Shaping a minibinder for an SMI1/KNR4 family protein

How does a small protein grip a surface that mixes negative charge, greasy side chains and exposed backbone? This site on an SMI1/KNR4 family protein from Actinomycetes presents all three: several aspartates lie among aromatic residues, and a glycine-rich loop offers few side chains to hold.

The target sequence is: MMIHLPEGSWWDWDVVEWNAGRLCLGAGHDLSYAHHLELVLTDPVWVSCPAAFQDPVFRDPAPDEVRLLADQLGETPPVVLAFDADAGGARPAACLIAAGRLDILQGAVYRYWRELAAGERLAPGVRPPSA

The starting binder, 94 residues long, is: GPRIRPVIVSVNVEDPDEEVTVDIDPDDEDGQNVLVRIKNKNGRSIALVQVIVEDGEIVVAVKIMRPNVTVEVDIDEDDDGDVDVDITVTIPAQ

Predicted structure:
Amino acid sequence: MMIHLPEGSWWDWDVVEWNAGRLCLGAGHDLSYAHHLELVLTDPVWVSCPAAFQDPVFRDPAPDEVRLLADQLGETPPVVLAFDADAGGARPAACLIAAGRLDILQGAVYRYWRELAAGERLAPGVRPPSA
Amino acid sequence: GPRIRPVIVSVNVEDPDEEVTVDIDPDDEDGQNVLVRIKNKNGRSIALVQVIVEDGEIVVAVKIMRPNVTVEVDIDEDDDGDVDVDITVTIPAQ
Repeated sequence: MMIHLPEGSWWDWDVVEWNAGRLCLGAGHDLSYAHHLELVLTDPVWVSCPAAFQDPVFRDPAPDEVRLLADQLGETPPVVLAFDADAGGARPAACLIAAGRLDILQGAVYRYWRELAAGERLAPGVRPPSA
Repeated sequence: GPRIRPVIVSVNVEDPDEEVTVDIDPDDEDGQNVLVRIKNKNGRSIALVQVIVEDGEIVVAVKIMRPNVTVEVDIDEDDDGDVDVDITVTIPAQ
């Protein structure tokens, strides 16, 4: 599926968290402090993307990508996210993620400990300083 | 009020075997959020440096997209309040 992101600057992307029930891609414009957009994929069943990338171009999956997922998984998952991204190689990385659900979340997620205003969060693994 | 901390960026790439380009992209009109992208000949980012000047603080973030690339950042503030950022990118041969 081709997704439409909310208005904003979303050029820097990372895999923020990946476990069996959840894949979270974080995006923003601030390498130092935070990301401000998340794509949350629930029940990821196929993941092909770099750990970090820039300037993704989201698209509909190609017919051969859809067929690959159907053949390998026995069905086409409800969410198929396809994009091409800059991962620093000779050409764009072709990425494909299949999952049960996709949510798009806005809000600051800080990569360091700080006291939070309403609506702000801390990235996974960020902990308060030792007391 | 007038800005007192414009950021001036100089980039040196130490690799005679690889063609790179350097894009310097100010994020605002005052030049206090500067993104430097070091790109290969195909326009793909191999390293990024972001310099933010906020409340008298200078914050530098480096993101390396390709293994074995190193980036050293040297920051100096001159008497006029300008922030001089010297970036040295080392790309191993081969």

All structures and outcomes here are computed, not measured, so real binding may differ.

At the start, the binder's Asn40, Asn42, Arg44 and Ser45 meet the target stretch from Asp86 to Pro92, which includes the glycine-rich loop. Binder Arg37 and Lys63 pair with target aspartates. Each mutant is compared with the template, meaning the best design so far.

What happens when the binder takes N40D in strand 3 with R44K and L48H in strand 4? The result is a predicted loss. In the template, Asn40 hydrogen-bonds to the backbone of target Gly89, Arg44 lies along the same loop, and Leu48 touches target Trp11 and Gln54. The mutant cannot be placed reliably. An added carboxylate near an acidic surface may contribute, but no single swap can be blamed.

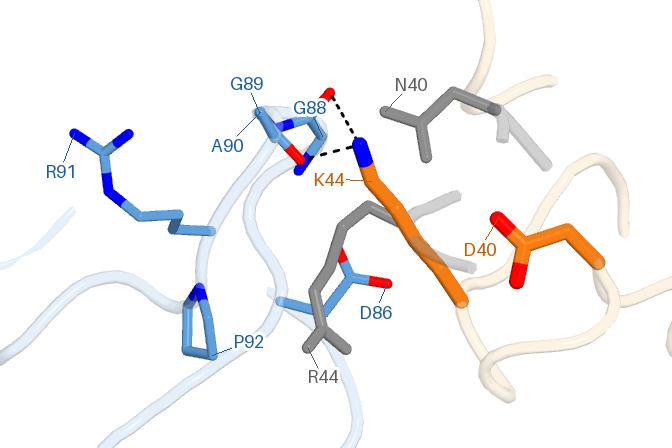
R44K and N40D beside target Asp86 and Gly88 to Pro92, with old side chains gray, new ones orange and target residues blue. Each close-up shows one of several predicted models, with close polar atoms joined by dashes; only those that persist from model to model count as bonds in the text.

How do I8T, R44L and L48M fare together? They are predicted to strengthen binding greatly, and this mutant becomes the template. Leu44 keeps arginine's contacts with target Asp86, Gly88, Gly89 and Pro92, and adds Arg91. Met48 touches target Gln54 but gives up Trp11, while binder position 8 in strand 1 makes no lasting contact either way. A compact nonpolar side chain may fit the loop better, though the three swaps share the credit here.

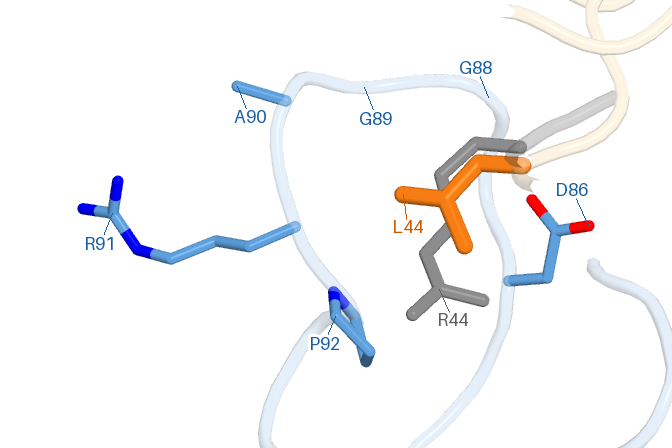
R44L with target Asp86 and Gly88 to Pro92.

What does L44P do at that same position? It is strongly disfavored by the calculation. Leucine's fit against the target loop gives way to an uncertain binding arrangement. Proline lacks an amide hydrogen and restricts the backbone, so it probably distorts strand 4 just where binder Ser45 bonds to target Asp86.

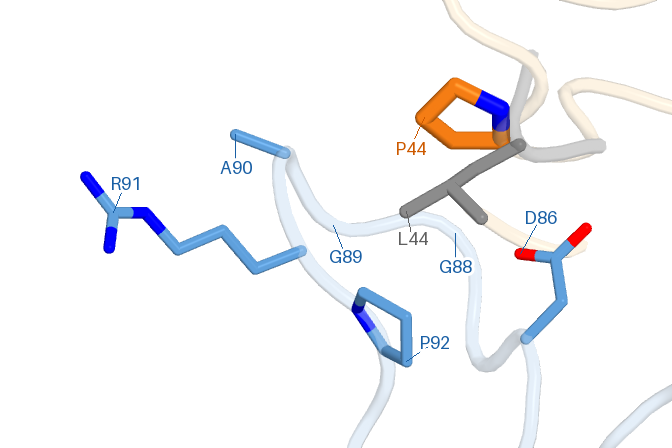
L44P with target Asp86 and the glycine-rich loop.

And if L44P comes with N40Q and I52V? A large predicted loss follows, again without a dependable placement. Binder Asn40 had bonded to target Gly89, whereas Ile52 in strand 4 had no stable partner. Proline alone is enough for such a loss, so we learn little about its companions.

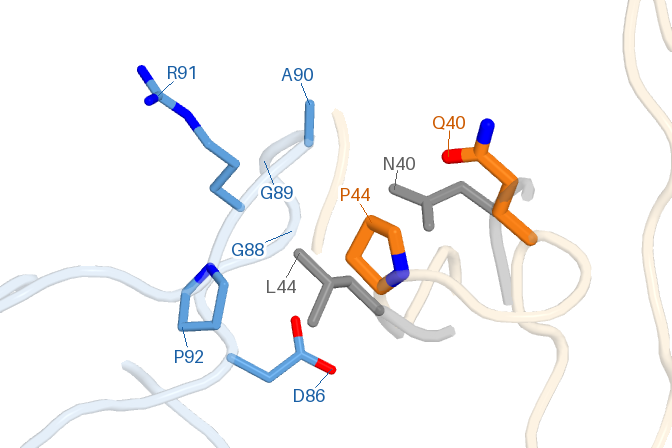
L44P and N40Q near target Asp86, Gly88 and Gly89.

What about N40R with S45A? The pair is predicted to destabilize the complex severely. Arg40 keeps the bond to target Gly89 and adds one to the Gly88 backbone. Ala45 retains the backbone bond to target Asp86 but lacks the hydroxyl that also held it. Binder Leu44 loses both glycines, and Met65 loses target Ala52. Either the missing hydroxyl or crowding by arginine could be responsible.

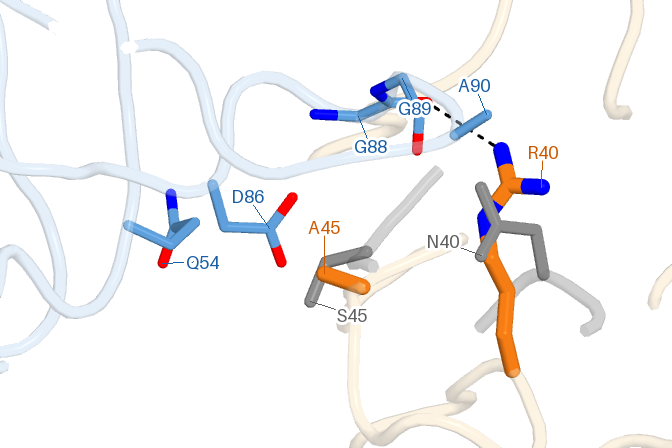
S45A and N40R with target Gln54, Asp86, Gly88 and Gly89.

How does the loop swap D27L compare? It brings a predicted gain and joins the template. Asp27 had no persistent contact, while Leu27 grazes target Trp11. Elsewhere, binder Ile46 gains target Gly88 and Met65 loses target Gln54. So light a touch on the tryptophan may not explain everything, and removing a negative charge near an acidic target could also help.

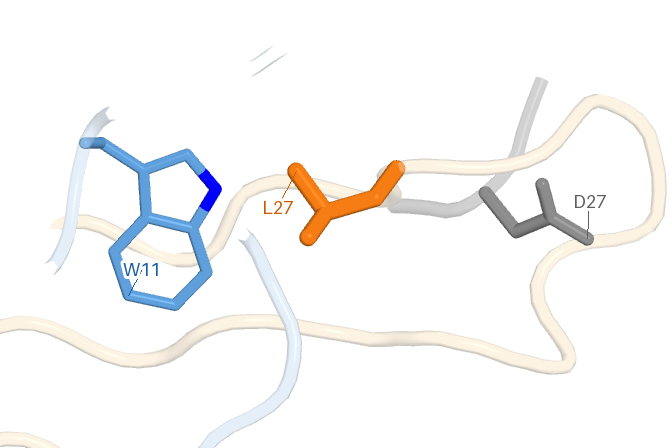
D27L beside target Trp11.

What follows from R37I, K63R and R66K? This mutant is far inferior by the score. In strand 3, Ile37 forfeits the salt bridge to target Asp55. In strand 5, Lys63 had bridged target Asp12 and Asp14 and leaned on Leu31, but Arg63 keeps only the Asp12 bridge. Binder loop residue 66 goes from brushing target Gly88 to bonding with its backbone. The lost charge pairs plausibly outweigh that addition.

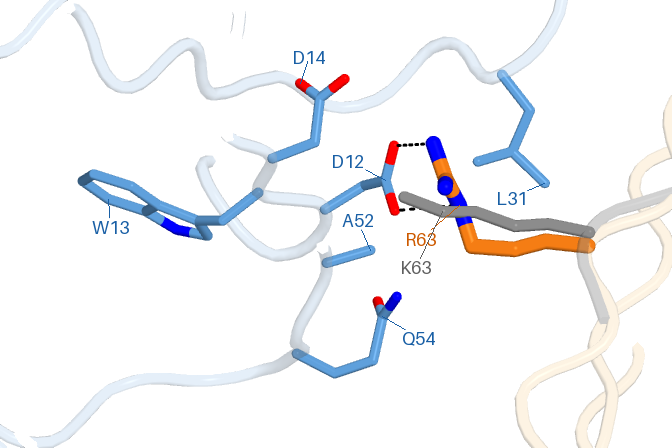
K63R with target Asp12, Asp14 and Leu31.

How does the binder respond to K63A with M65F? Binding is predicted to weaken sharply, and no trustworthy arrangement emerges. Alanine cannot replace lysine's salt bridges, and a rigid phenyl ring may not fit where the flexible loop residue Met65 nestles against target Ala52, Phe53 and Ala87. The two effects cannot be separated.

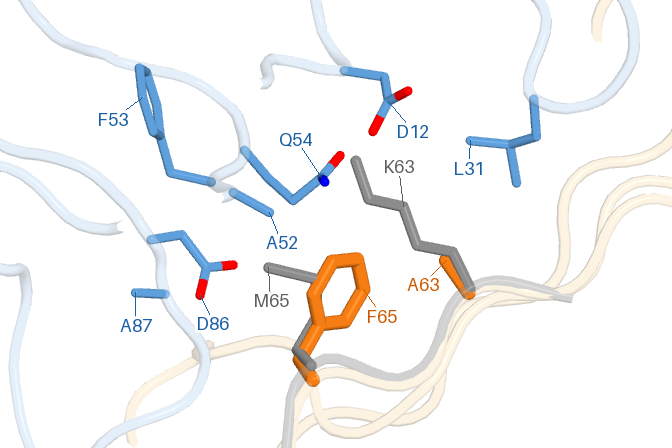
K63A and M65F laid onto the template's pose, near target Asp12, Leu31, Ala52, Phe53 and Ala87.

What is the effect of L27F and Q50H? The calculation strongly disfavors them. Phe27 rests more fully on target Trp11 than leucine did. In strand 4, however, Gln50 had bonded to the backbones of target His29 and Leu31, and His50 keeps only the latter bond while touching Asp30. Binder Leu44 also loses target Gly89. Glutamine's flexible amide may reach backbone groups that a ring cannot.

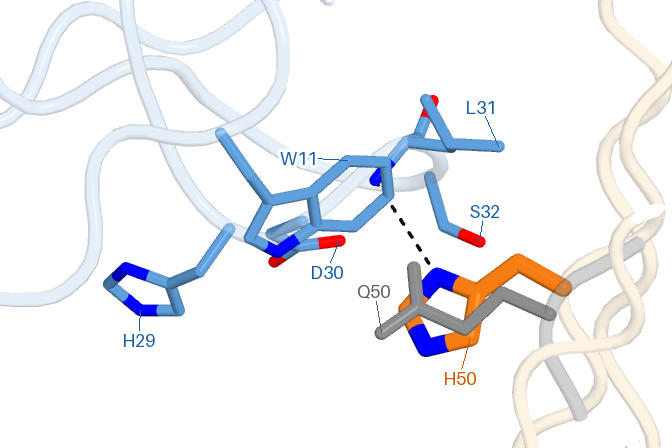
Q50H with target Trp11 and His29 to Ser32.

Where do N42H, A61V and R66W lead? They give a large predicted loss. His42 touches target Ala90 without asparagine's hydrogen bond, although Trp66 gains a bond to target Gly88. In strand 5, Val61 keeps target Leu31 but trades Ser32 for Tyr33, and binder Gln50 loses its bond to target His29. Valine's extra bulk might shift this patch, but it is not tested alone.

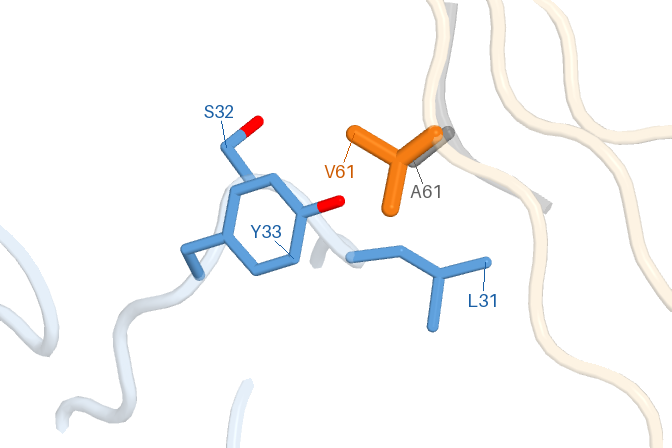
A61V with target Leu31, Ser32 and Tyr33.

What does N42T do by itself? The prediction is essentially unchanged, and the template keeps Asn42. In this binder loop, threonine preserves the hydrogen bond to the backbone of target Ala90 and adds some packing there, suggesting that either small polar residue can serve.

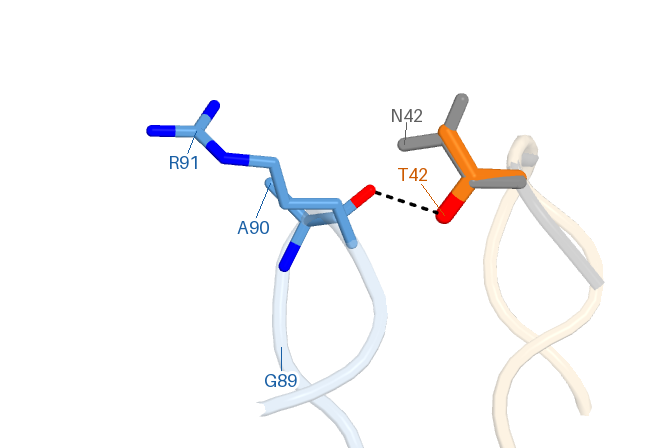
N42T with target Gly89, Ala90 and Arg91.

What if L44R restores the starting residue? The swap is predicted to destabilize the complex greatly. Where leucine lay along the target loop, arginine now yields no reliable placement, although it had one in the starting design. This single swap supports a role for Leu44 in the earlier gain, and suggests that nonpolar fit matters more here than a positive charge near target Asp86.

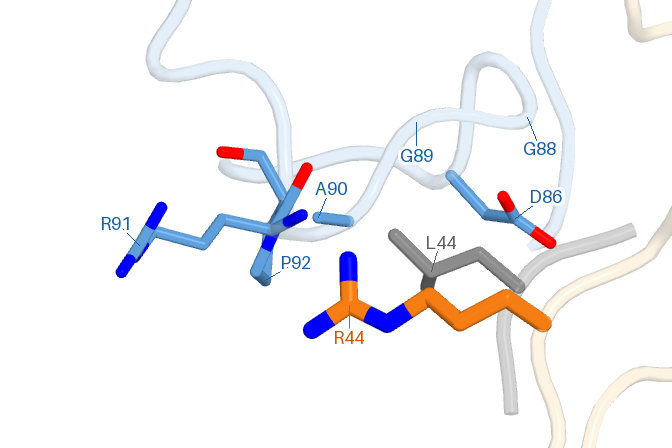
L44R with target Asp86 and Gly88 to Pro92.

How is I52H received in strand 4? It comes out about level by the score and is not kept. Isoleucine only skims target Asp30, and histidine only skims target Tyr33, as one might expect of a tolerant position on the rim.

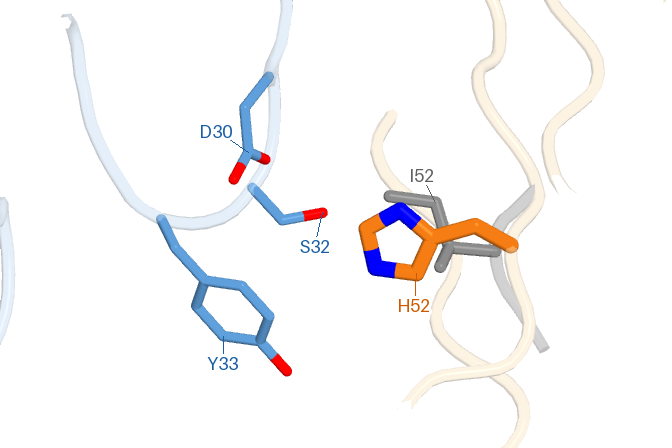
I52H with target Asp30, Ser32 and Tyr33.

What comes of pairing K63R with M65L? Binding is predicted to weaken greatly. Arg63 again holds target Asp12 but loses Asp14 and Leu31. Leu65 gives up methionine's contacts with target Ala52 and Phe53, and just brushes Gln54 and Ala87. Preserving charge or greasiness seems insufficient when shape changes, though neither swap is isolated.

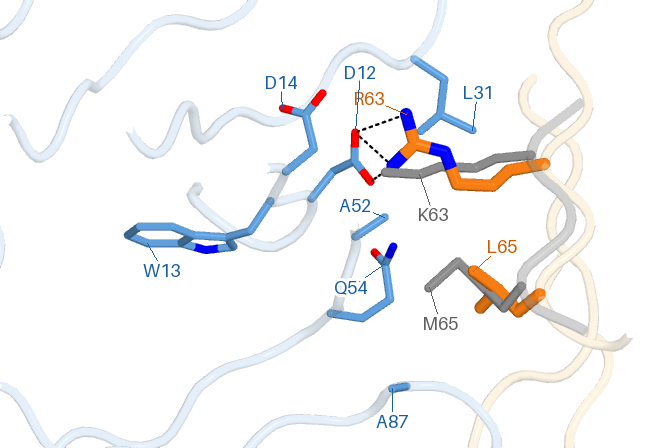
K63R and M65L with target Asp12, Asp14, Leu31, Ala52, Gln54 and Ala87.

How do L35R and P92K perform? They are predicted to stabilize the complex, and both enter the template. Arg35 in strand 3 lies against target Trp11 as leucine did, and binder Asn40 gains a bond to the target's Gly88 backbone. The binder's own loop position 92 has no consistent contact before or after. The contacts explain little, but added positive charge may suit the acidic target, and arginine can stack on an indole ring.

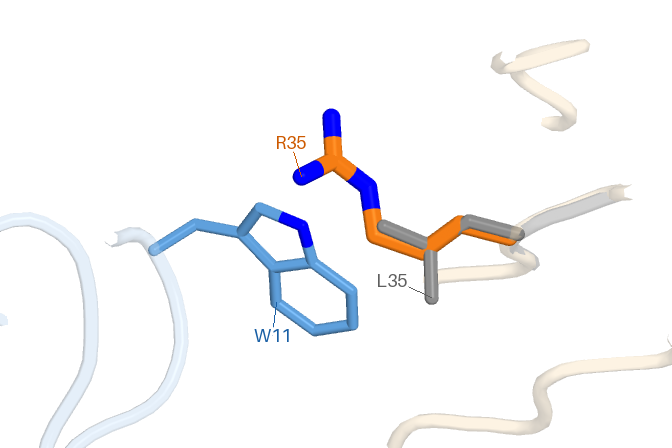
L35R beside target Trp11.

What does M48H bring to strand 4? It is inferior by the score, so methionine stays. His48 keeps the contact with target Gln54 and adds a hydrogen bond, while binder Arg35 gains a salt bridge to target Asp55. Yet binder Ile46 and Arg66 lose target Gly88, and Met65 loses target Phe53. The new polar bonds may not repay the lost packing and the cost of stripping water from histidine.

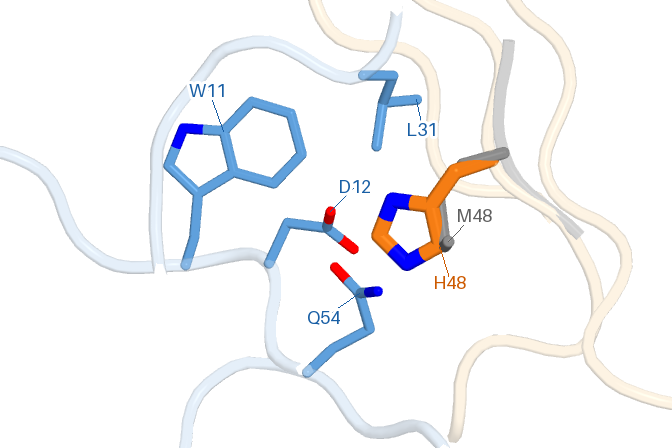
M48H with target Trp11, Asp12, Leu31 and Gln54.

The best design overall carries I8T, D27L, L35R, R44L, L48M and P92K. It is far superior to the start by the score, and its interface is modelled with confidence.

Its sequence is: GPRIRPVTVSVNVEDPDEEVTVDIDPLDEDGQNVRVRIKNKNGLSIAMVQVIVEDGEIVVAVKIMRPNVTVEVDIDEDDDGDVDVDITVTIKAQ

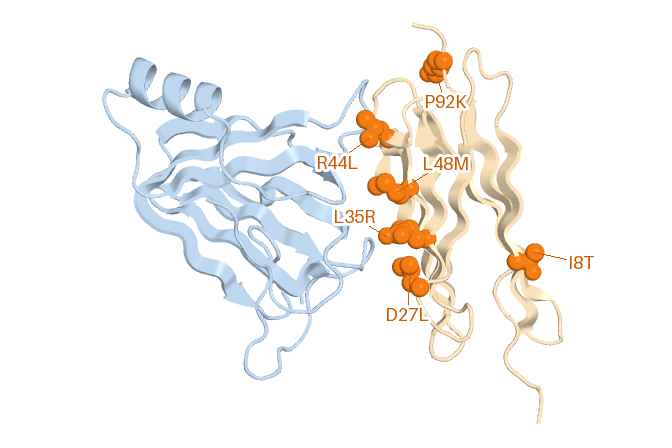
The final complex, with the target pale blue, the binder pale orange and side chains that differ from the start as orange spheres.

What, then, does this target want? Along its glycine-rich loop, the predictions favor leucine at binder position 44, flanked by small hydrogen-bonding residues: Asn40, asparagine or threonine at 42, and Ser45 facing target Asp86. For the acidic patches, they favor keeping binder Lys63 at target Asp12 and Asp14, and binder Arg37 at target Asp55. The preferred designs also keep binder Gln50 and a small Ala61 against target Leu31, and a flexible Met65 against target Ala52 and Phe53. Apart from positions 42 and 44, these preferences rest on combined swaps.

Near target Trp11, the calculation prefers leucine to aspartate at binder position 27, and favors Arg35 when it arrives with Lys92. Beside target Gln54, it prefers methionine to histidine at binder position 48. The predictions argue against proline or arginine at 44, and against giving up established salt bridges, hydrogen bonds or packing for a new contact elsewhere.